The site on this DUF86 domain-containing protein posed a problem of mixed chemistry. Leucines on neighbouring helices offered a nonpolar surface, but beside them lay charged and polar side chains and the loops at both ends of the chain. A binder had to cover the hydrocarbon while accommodating the polar groups around it.

Target sequence: MGRDLQYLLDILQSAELILTYMNQCSREDFTTNLQLQDAVIRRLLIIAETAKRISEQARQSLPTIPWQEINGMRNRLVHEYDDINLSIVWNVVETELPVLIQELKALIPPETGTTPL

Starting binder, a 92-residue minibinder: QIEAAIRAFQSLPEDEQREIIRLIQEILQEMDSEQRSPEEIFEKLQELFDLMLKIIASLDSPKQKKAIQAFVRIVISPLFRKYRRLLRAERQ

The two are predicted to dock like this:
């Protein structure tokens, strides 16, 4: 029994949460706010770890999602001695995350209702 | 959209069609049961989703793939969110 739907939902929720954190946030705001940086980076790493658990079958059914780039997120964000490249973090959030969200919505509708139905 | 999904299901091998019908019937029966188990429904929805992904991966037609994706988006995912939320509330 697979858990791919659970994992896809978790990825979508984490991605949408990052966009909430970054709402109306300038690049300068982001680069000067350590707490925001930590929150965003943590969510990106959760997305990457969750994506690694998704079955090959699910990946083949969603071929427009860049699974290899998502799975390699930690290596993309972290340099020697656990340094984080904030420019890469910013670019992932600004350019890659909205595309990922759009692709996941092919299978998972947006949460438009506040009622749990 | 649901009509397109029905036509896509009807184009599948007979054994796959039977498996889809069986799972849907089991889910509907559990949802109507007096002793309905949210956990049972939750697990069966995951099984149905896995079957839909298997079908999407095996289809060559983009139109049929989109029809099955729409069925997942409109029917399966909203129900899954409902029962996931119910199970999380029980754990708290």
């Amino acid at each position: 029994m697979g858990r791919d739907l659970q994992y896809l939902l978790d990825i979508l929720q984490s991605a949408e949460l990052i966009l909430t954190y970054m709402n109306q946030c300038s690049r300068e705001d982001f680069t000067t706010n350590l707490q925001l940086q930590d929150a965003v980076i943590r969510r990106l790493l959760i997305i990457a770890e969750t994506a690694k658990r998704i079955s090959e079958q699910a990946r083949q059914s969603l071929p427009t999602i860049p699974w290899q780039e998502i799975n390699g997120m930690r290596n993309r964000l972290v340099h020697e001695y656990d340094d984080i490249n904030l420019s890469i973090v910013w670019n992932v959030v600004e350019t890659e995350l909205p595309v990922l969200i759009q692709e996941l919505k092919a299978l998972i509708p947006p949460e438009t209702g506040t009622t749990p139905l | 959209q649901i009509e397109a999904a029905i036509r896509a299901f009807q184009s599948l091998p007979e054994d796959e069609q039977r498996e889809i019908i069986r799972l849907i019937q089991e889910i509907l029966q559990e949802m109507d049961s007096e002793q309905r188990s949210p956990e049972e429904i939750f697990e069966k929805l995951q099984e149905l989703f896995d079957l839909m992904l298997k079908i999407i991966a095996s289809l060559d037609s983009p139109k049929q793939k989109k029809a099955i994706q729409a069925f997942v988006r409109i029917v399966i995912s909203p129900l899954f969110r409902k029962y996931r939320r119910l199970l999380r509330a029980e754990r708290q």

The binder faced the site with its third and fourth helices. Every mutation was made in the binder and compared with the parent sequence, the best design up to that point. All structures and binding effects here were computed, and however plausible, none was measured.

Predicted binding after F49Y and L53H was reduced. In the parent, binder Phe49 lay against target Asp4, Leu5, Leu8 and Leu107, and binder Leu53 against target Ala58. The mutant could not be placed reliably. Both mutations brought polar atoms to largely nonpolar contacts, a plausible cost, though neither could be blamed alone.

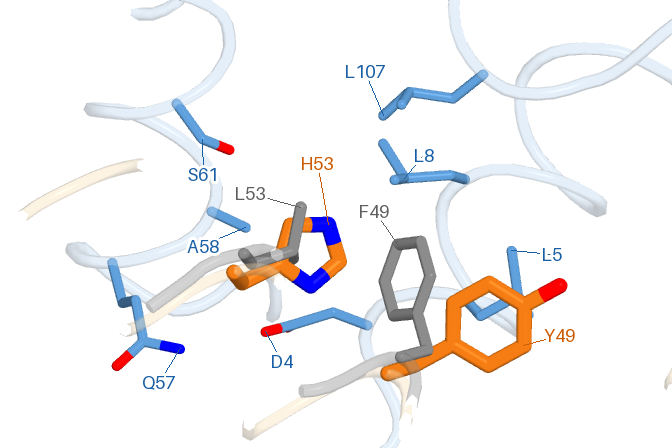
F49Y and L53H overlaid on the parent pose near target Leu5, Leu8, Ala58 and Leu107, with old side chains gray, new ones orange and target residues blue. Here and below, any dashes link polar atoms that lie close in one sampled model; some don't hold up in repeat predictions, and the text doesn't count them.

The S77N mutant was predicted to lose much of its affinity. Binder Ser77 had hydrogen-bonded to the backbone of target Leu107, and with asparagine no dependable complex emerged. The longer amide perhaps could not fit where the hydroxyl sat in this particular pose.

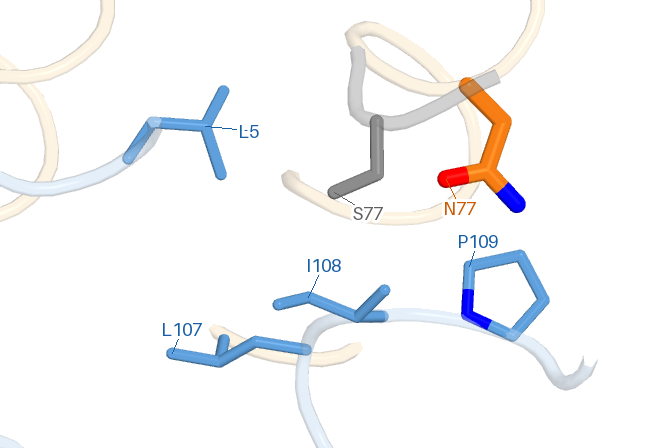
S77N overlaid on the parent pose near target Leu107, Ile108 and Pro109.

R73P seemed to help predicted binding greatly and entered the parent sequence. Arg73 had lain along target Ala106, Leu107 and Pro109; proline kept the latter two. Binder Arg81 lost its salt bridge to target Glu111, while on the third helix Glu43 gained one to target Arg3, Gln46 met that same arginine, and Glu47 reached target Met1. Proline restricts the backbone and can bend a helix, so it may have changed how the binder presented both helices.

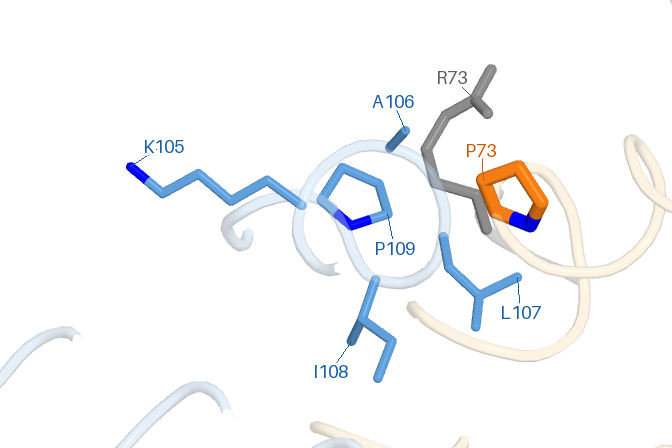
R73P beside target Ala106, Leu107 and Pro109.

Upon A70I and F80M, the modelled complex formed more readily, and both were carried forward. Position 70 made no lasting target contact before or after. Phe80 had covered target Leu5, Gln6 and Leu9, whereas Met80 touched Leu5 and Ile108. The binder shifted, bringing its Phe42 onto target Leu5 and Leu9 and its Gln46 onto Leu5, while giving up the Arg3 contacts and a hydrogen bond to target Gly2. Better coverage of the leucines may explain the gain, which belonged to the pair.

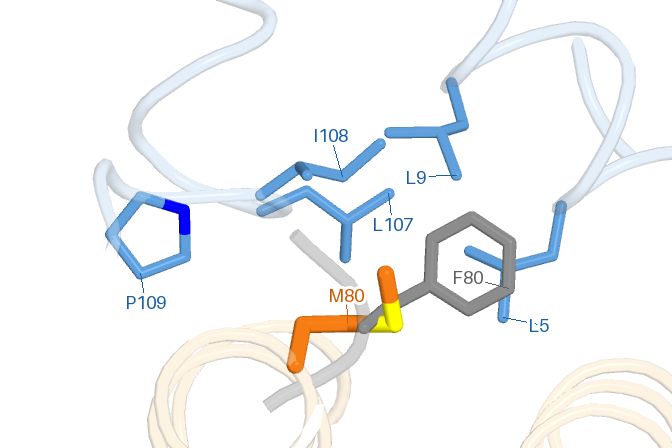
F80M near target Leu5, Leu9 and Ile108, with the old binder overlaid on the new pose.

Predicted binding after Q69K and R84K was sharply reduced. Binder Gln69 had hydrogen-bonded to the backbone of target Gln60; lysine bonded to that of Ser61 instead. Binder Arg84 had touched target Ile108 and bonded to the Pro109 backbone, but lysine only met Glu111. The pose moved, and binder Ile76 left target Leu107. Lysine apparently could not reproduce the geometry of the amide, the guanidinium group or both.

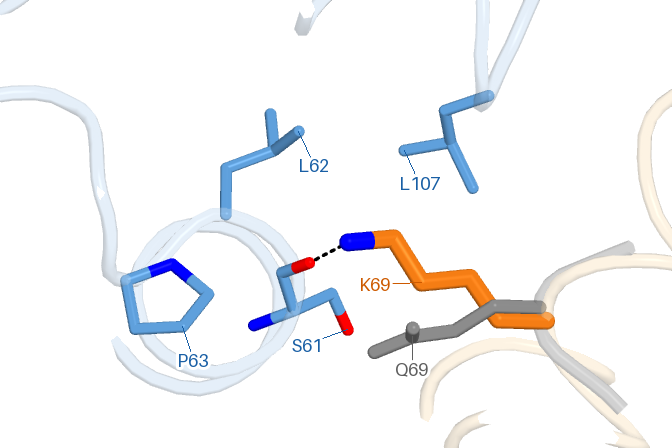
Q69K near target Ser61, Pro63 and Leu107, with the old binder overlaid on the new pose.

The mutant with F49L and R81E was predicted to lose affinity. Leu49 retained target Asp4 and Leu5 but fell short of Leu8 and Leu107, which the ring had reached. Glu81 kept target Pro109 but lost arginine's contact with Glu111 and its hydrogen bond to the Pro110 backbone. Thinner nonpolar coverage and an acid near the target's Glu111 were both possible causes.

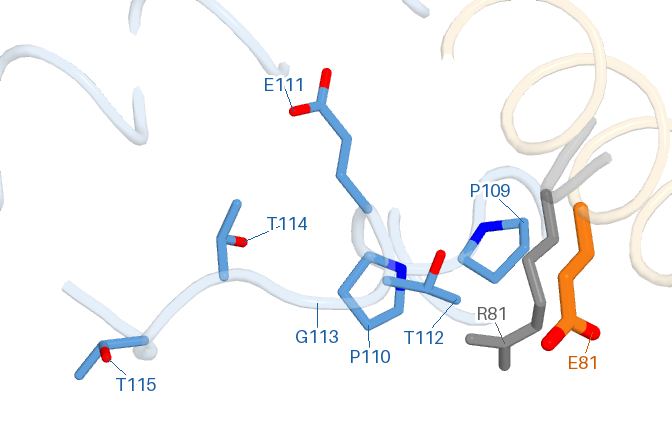
R81E beside target Pro109, Pro110 and Glu111.

E43W with I76E seemed to hurt predicted binding badly, leaving no trustworthy pose. Binder Glu43 had only grazed target Met1, whereas binder Ile76 had rested on target Leu107. Burying a carboxylate against leucine is expensive, which made I76E the likelier cause, although the bulky tryptophan was not tested separately.

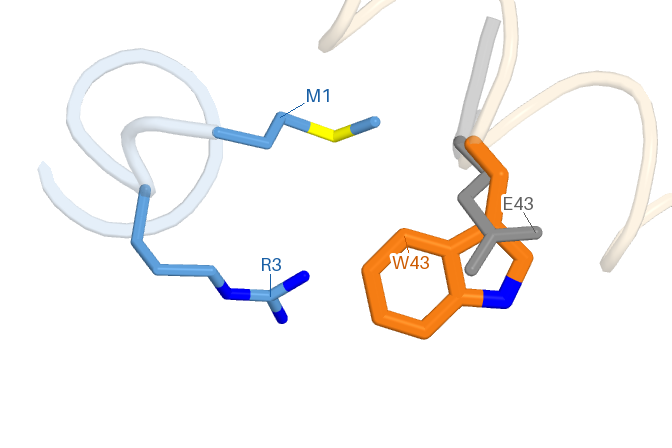
E43W overlaid on the parent pose near target Met1 and Arg3.

Upon R81Q and R85E, the modelled complex formed about as readily, and the parent sequence was kept. Gln81 preserved the contact with target Pro109 and the hydrogen bond to the Pro110 backbone, though it no longer met Glu111. Glu85 still touched target Glu111 but lost its backbone hydrogen bond. Positive charge at these two binder positions thus appeared dispensable.

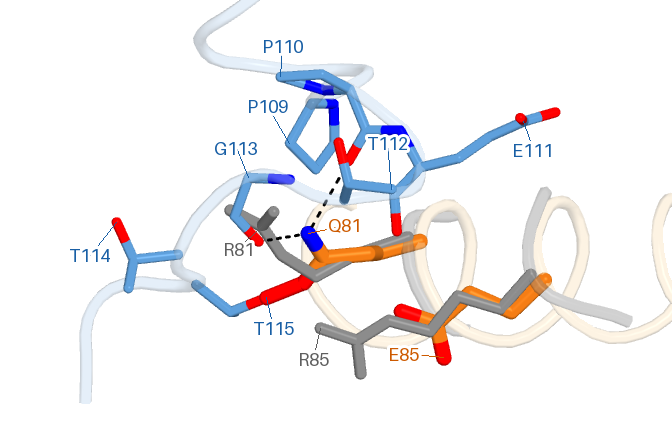
R81Q and R85E along the target tail from Pro109 to Thr115.

Predicted binding after L53E and Q69M was greatly reduced, and the mutant found no convincing placement. Binder Leu53 had lain against target Gln57 and Ala58, and binder Gln69 against Ser61 and Pro63 while bonding to the Gln60 backbone. The pair put charge at a nonpolar contact and removed a hydrogen-bonding amide, and either could have been costly.

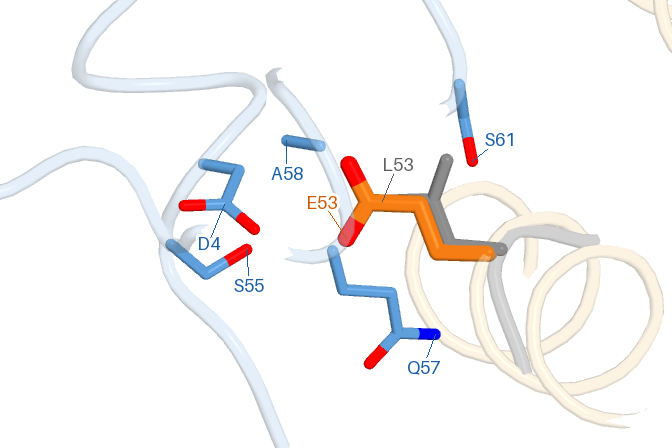
L53E overlaid on the parent pose near target Asp4, Gln57 and Ala58.

The L53F mutant was predicted to lose a great deal of affinity. The ring kept target Ala58 and reached Ser61 and Leu62, but leucine's contact and backbone hydrogen bond with Gln57 disappeared. Binder Asp50 bonded to target Gly2 while also drawing close to the like-charged Asp4. Nonpolar character was apparently not enough at position 53; size and shape mattered too.

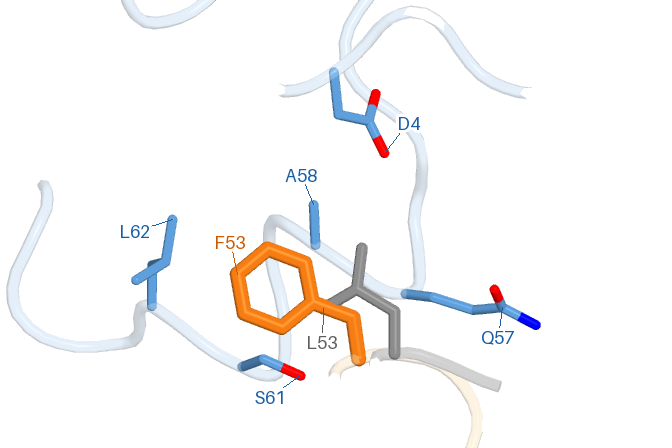
L53F among target Gln57, Ala58, Ser61 and Leu62.

P73E with R84Y seemed to hurt predicted binding severely, and no reliable complex was found. Binder Pro73 had only brushed target Ala106 and Leu107, while binder Arg84 had engaged Ile108 and the Pro109 backbone. The mutant gave up both the proline's constraint and the arginine's hydrogen bond, so the cause remained ambiguous.

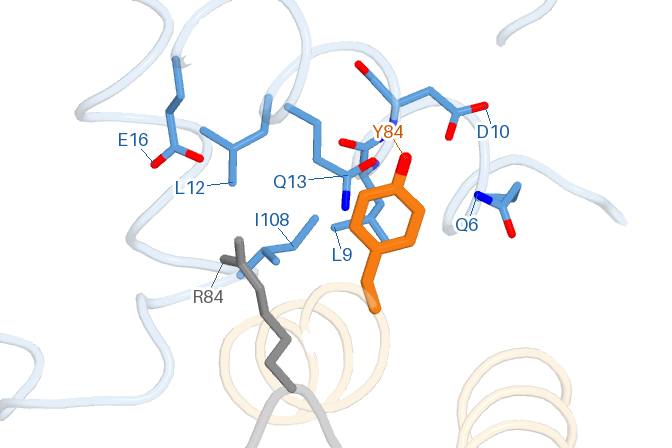
R84Y overlaid on the parent pose near target Leu9, Leu12, Glu16 and Ile108.

Upon P73A, the modelled complex formed far less readily, again without a credible pose. Proline's faint contacts with target Ala106 and Leu107 could hardly explain this. Since alanine is also small and nonpolar, and arginine and the glutamate mutant had likewise fared poorly, proline probably acted through the shape of the binder's backbone.

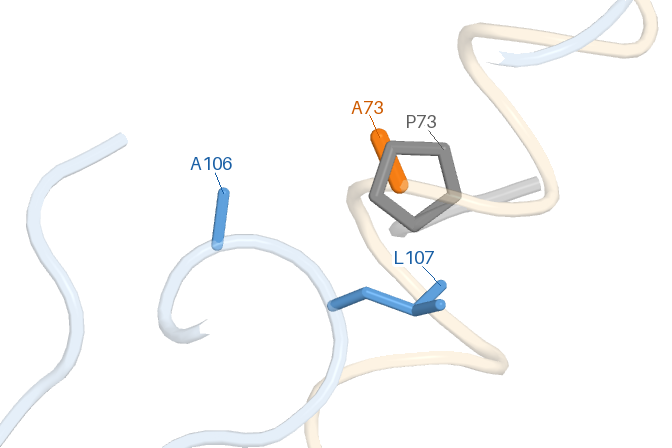
P73A overlaid on the parent pose near target Ala106 and Leu107.

Predicted binding after F42L and K54A was strongly reduced. Phe42 had spanned target Leu5, Gln6 and Leu9, but leucine only skimmed Gln6. Position 54 was marginal to target Gln57 with either side chain. The binder shifted, its Phe49 losing target Leu107 and its Gln69 losing the bond to Gln60. Removal of the ring was the more plausible cause, though it was not isolated.

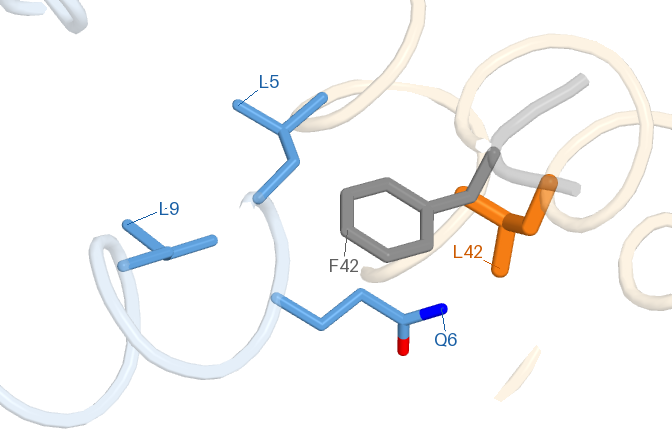
F42L beside target Leu5, Gln6 and Leu9.

The M80L mutant was predicted to keep roughly the parent's affinity and was not adopted. Leucine exchanged methionine's contacts with target Leu5 and Ile108 for Leu9 and Pro109. Binder Leu53 gained a backbone hydrogen bond to target Ser61, while binder Gln69 lost its bond to Gln60 and Ile76 left target Leu107. This nonpolar patch appeared to accept either aliphatic side chain.

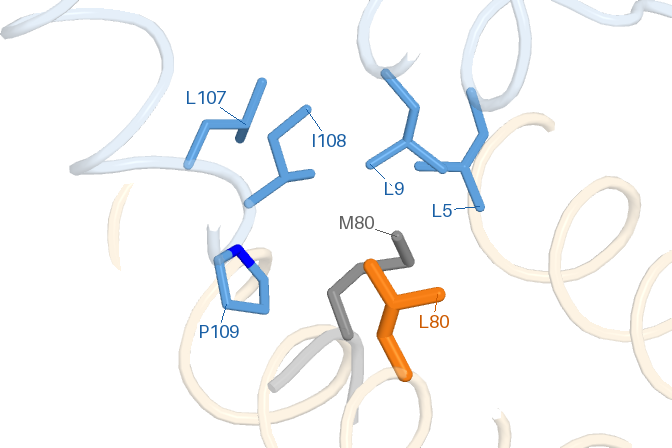
M80L among target Leu5, Leu9, Ile108 and Pro109.

L45Y with F49K seemed to hurt predicted binding heavily, and the binder could not be positioned with any certainty. Binder Leu45 had been peripheral to target Leu5, whereas Phe49 had bridged target Leu5, Leu8 and Leu107. Lysine might have paired with nearby target Asp4, but it was probably a poor cover for the leucines. The added bulk at position 45 could also have contributed.

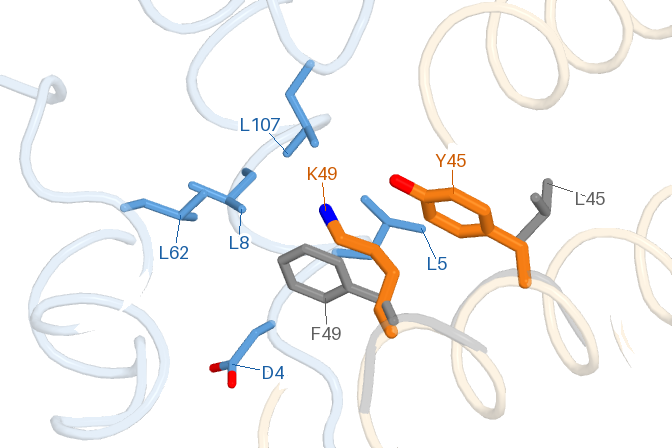
F49K and L45Y overlaid on the parent pose near target Asp4, Leu5, Leu8 and Leu107.

Upon D50N and I76M, the modelled complex formed more readily, and both joined the parent sequence. Asp50 had made only glancing contacts with target Met1, Gly2 and Gln57; asparagine hydrogen-bonded to the Gly2 backbone and carried no charge to oppose target Asp4. Met76 kept isoleucine's contact with target Leu107 and extended to Leu5. Binder Gln46 also gained a bond to the target Gln6 backbone. Both mutations made chemical sense, but their contributions were not separated.

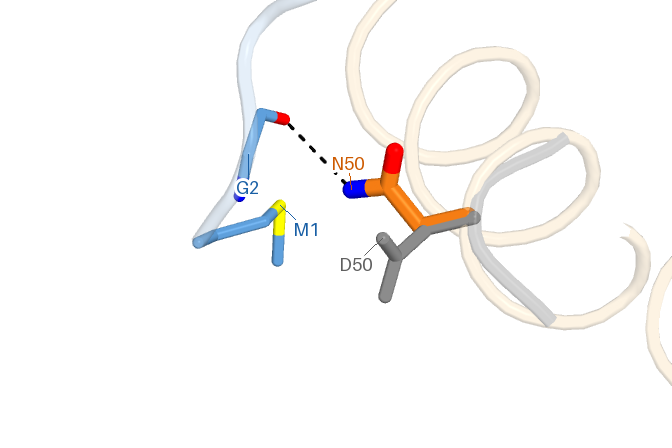
D50N beside target Met1 and Gly2.

Predicted binding after S77N and R84F was essentially unchanged, so the parent sequence stood. Binder Ser77 now merely rested on target Pro109, and asparagine made light contact there. With no serine hydrogen bond to lose in this pose, S77N may have cost less than before, or R84F may have compensated. Phe84 traded arginine's salt bridge to target Glu16 and bond to the Pro109 backbone for contacts with Leu9, Pro109 and Pro110, while retaining Glu111.

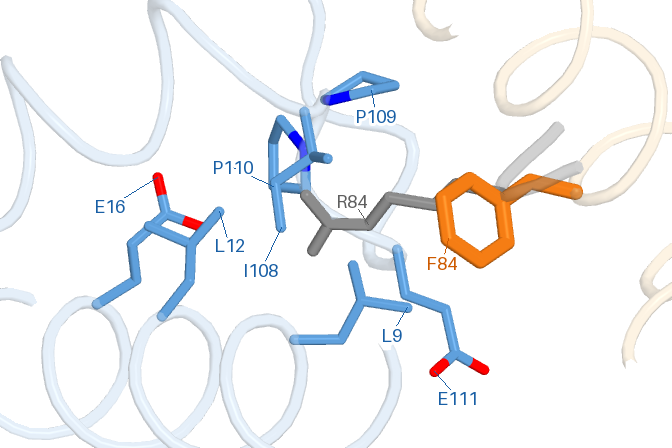
R84F among target Leu9, Glu16, Pro109, Pro110 and Glu111.

The best design overall carried D50N, A70I, R73P, I76M and F80M. Its predicted binding was far better than that of the starting binder, and its interface was modelled with confidence.

Final binder: QIEAAIRAFQSLPEDEQREIIRLIQEILQEMDSEQRSPEEIFEKLQELFNLMLKIIASLDSPKQKKAIQIFVPIVMSPLMRKYRRLLRAERQ

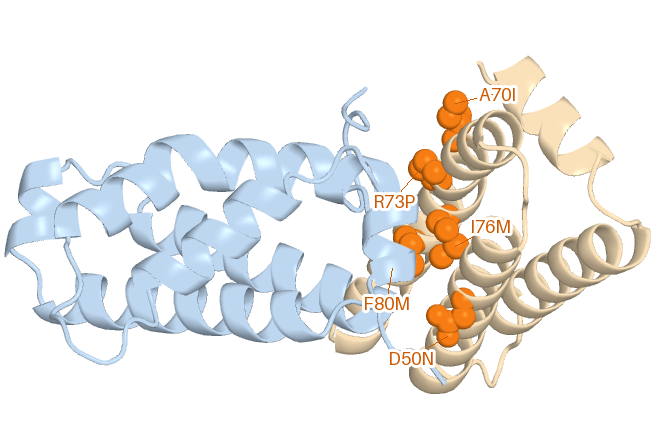
The final complex, with the target pale blue, the binder pale orange and side chains that differ from the start shown as orange spheres.

The predictions favored a nonpolar centre over target Leu5, Leu8, Leu9, Leu107 and Ile108, supplied by phenylalanines at binder positions 42 and 49, methionine at 76, and methionine or leucine at 80. They also favored leucine at 53 against target Ala58 and, most clearly, proline at 73, probably for its backbone geometry.

Around that centre, the models favored neutral amides at binder positions 46, 50 and 69, bonded to the target's backbone. The end facing the target's tail was more permissive: glutamine at 81 with glutamate at 85 was tolerated, as was asparagine at 77 with phenylalanine at 84, although serine at 77 and arginine at 84 remained the choices carried forward. The changes to avoid, several of them judged only in pairs, were charged or polar groups at 49, 53 or 76, smaller side chains at 42 or 49, an aromatic ring at 53, and replacement of Gln69 or Pro73.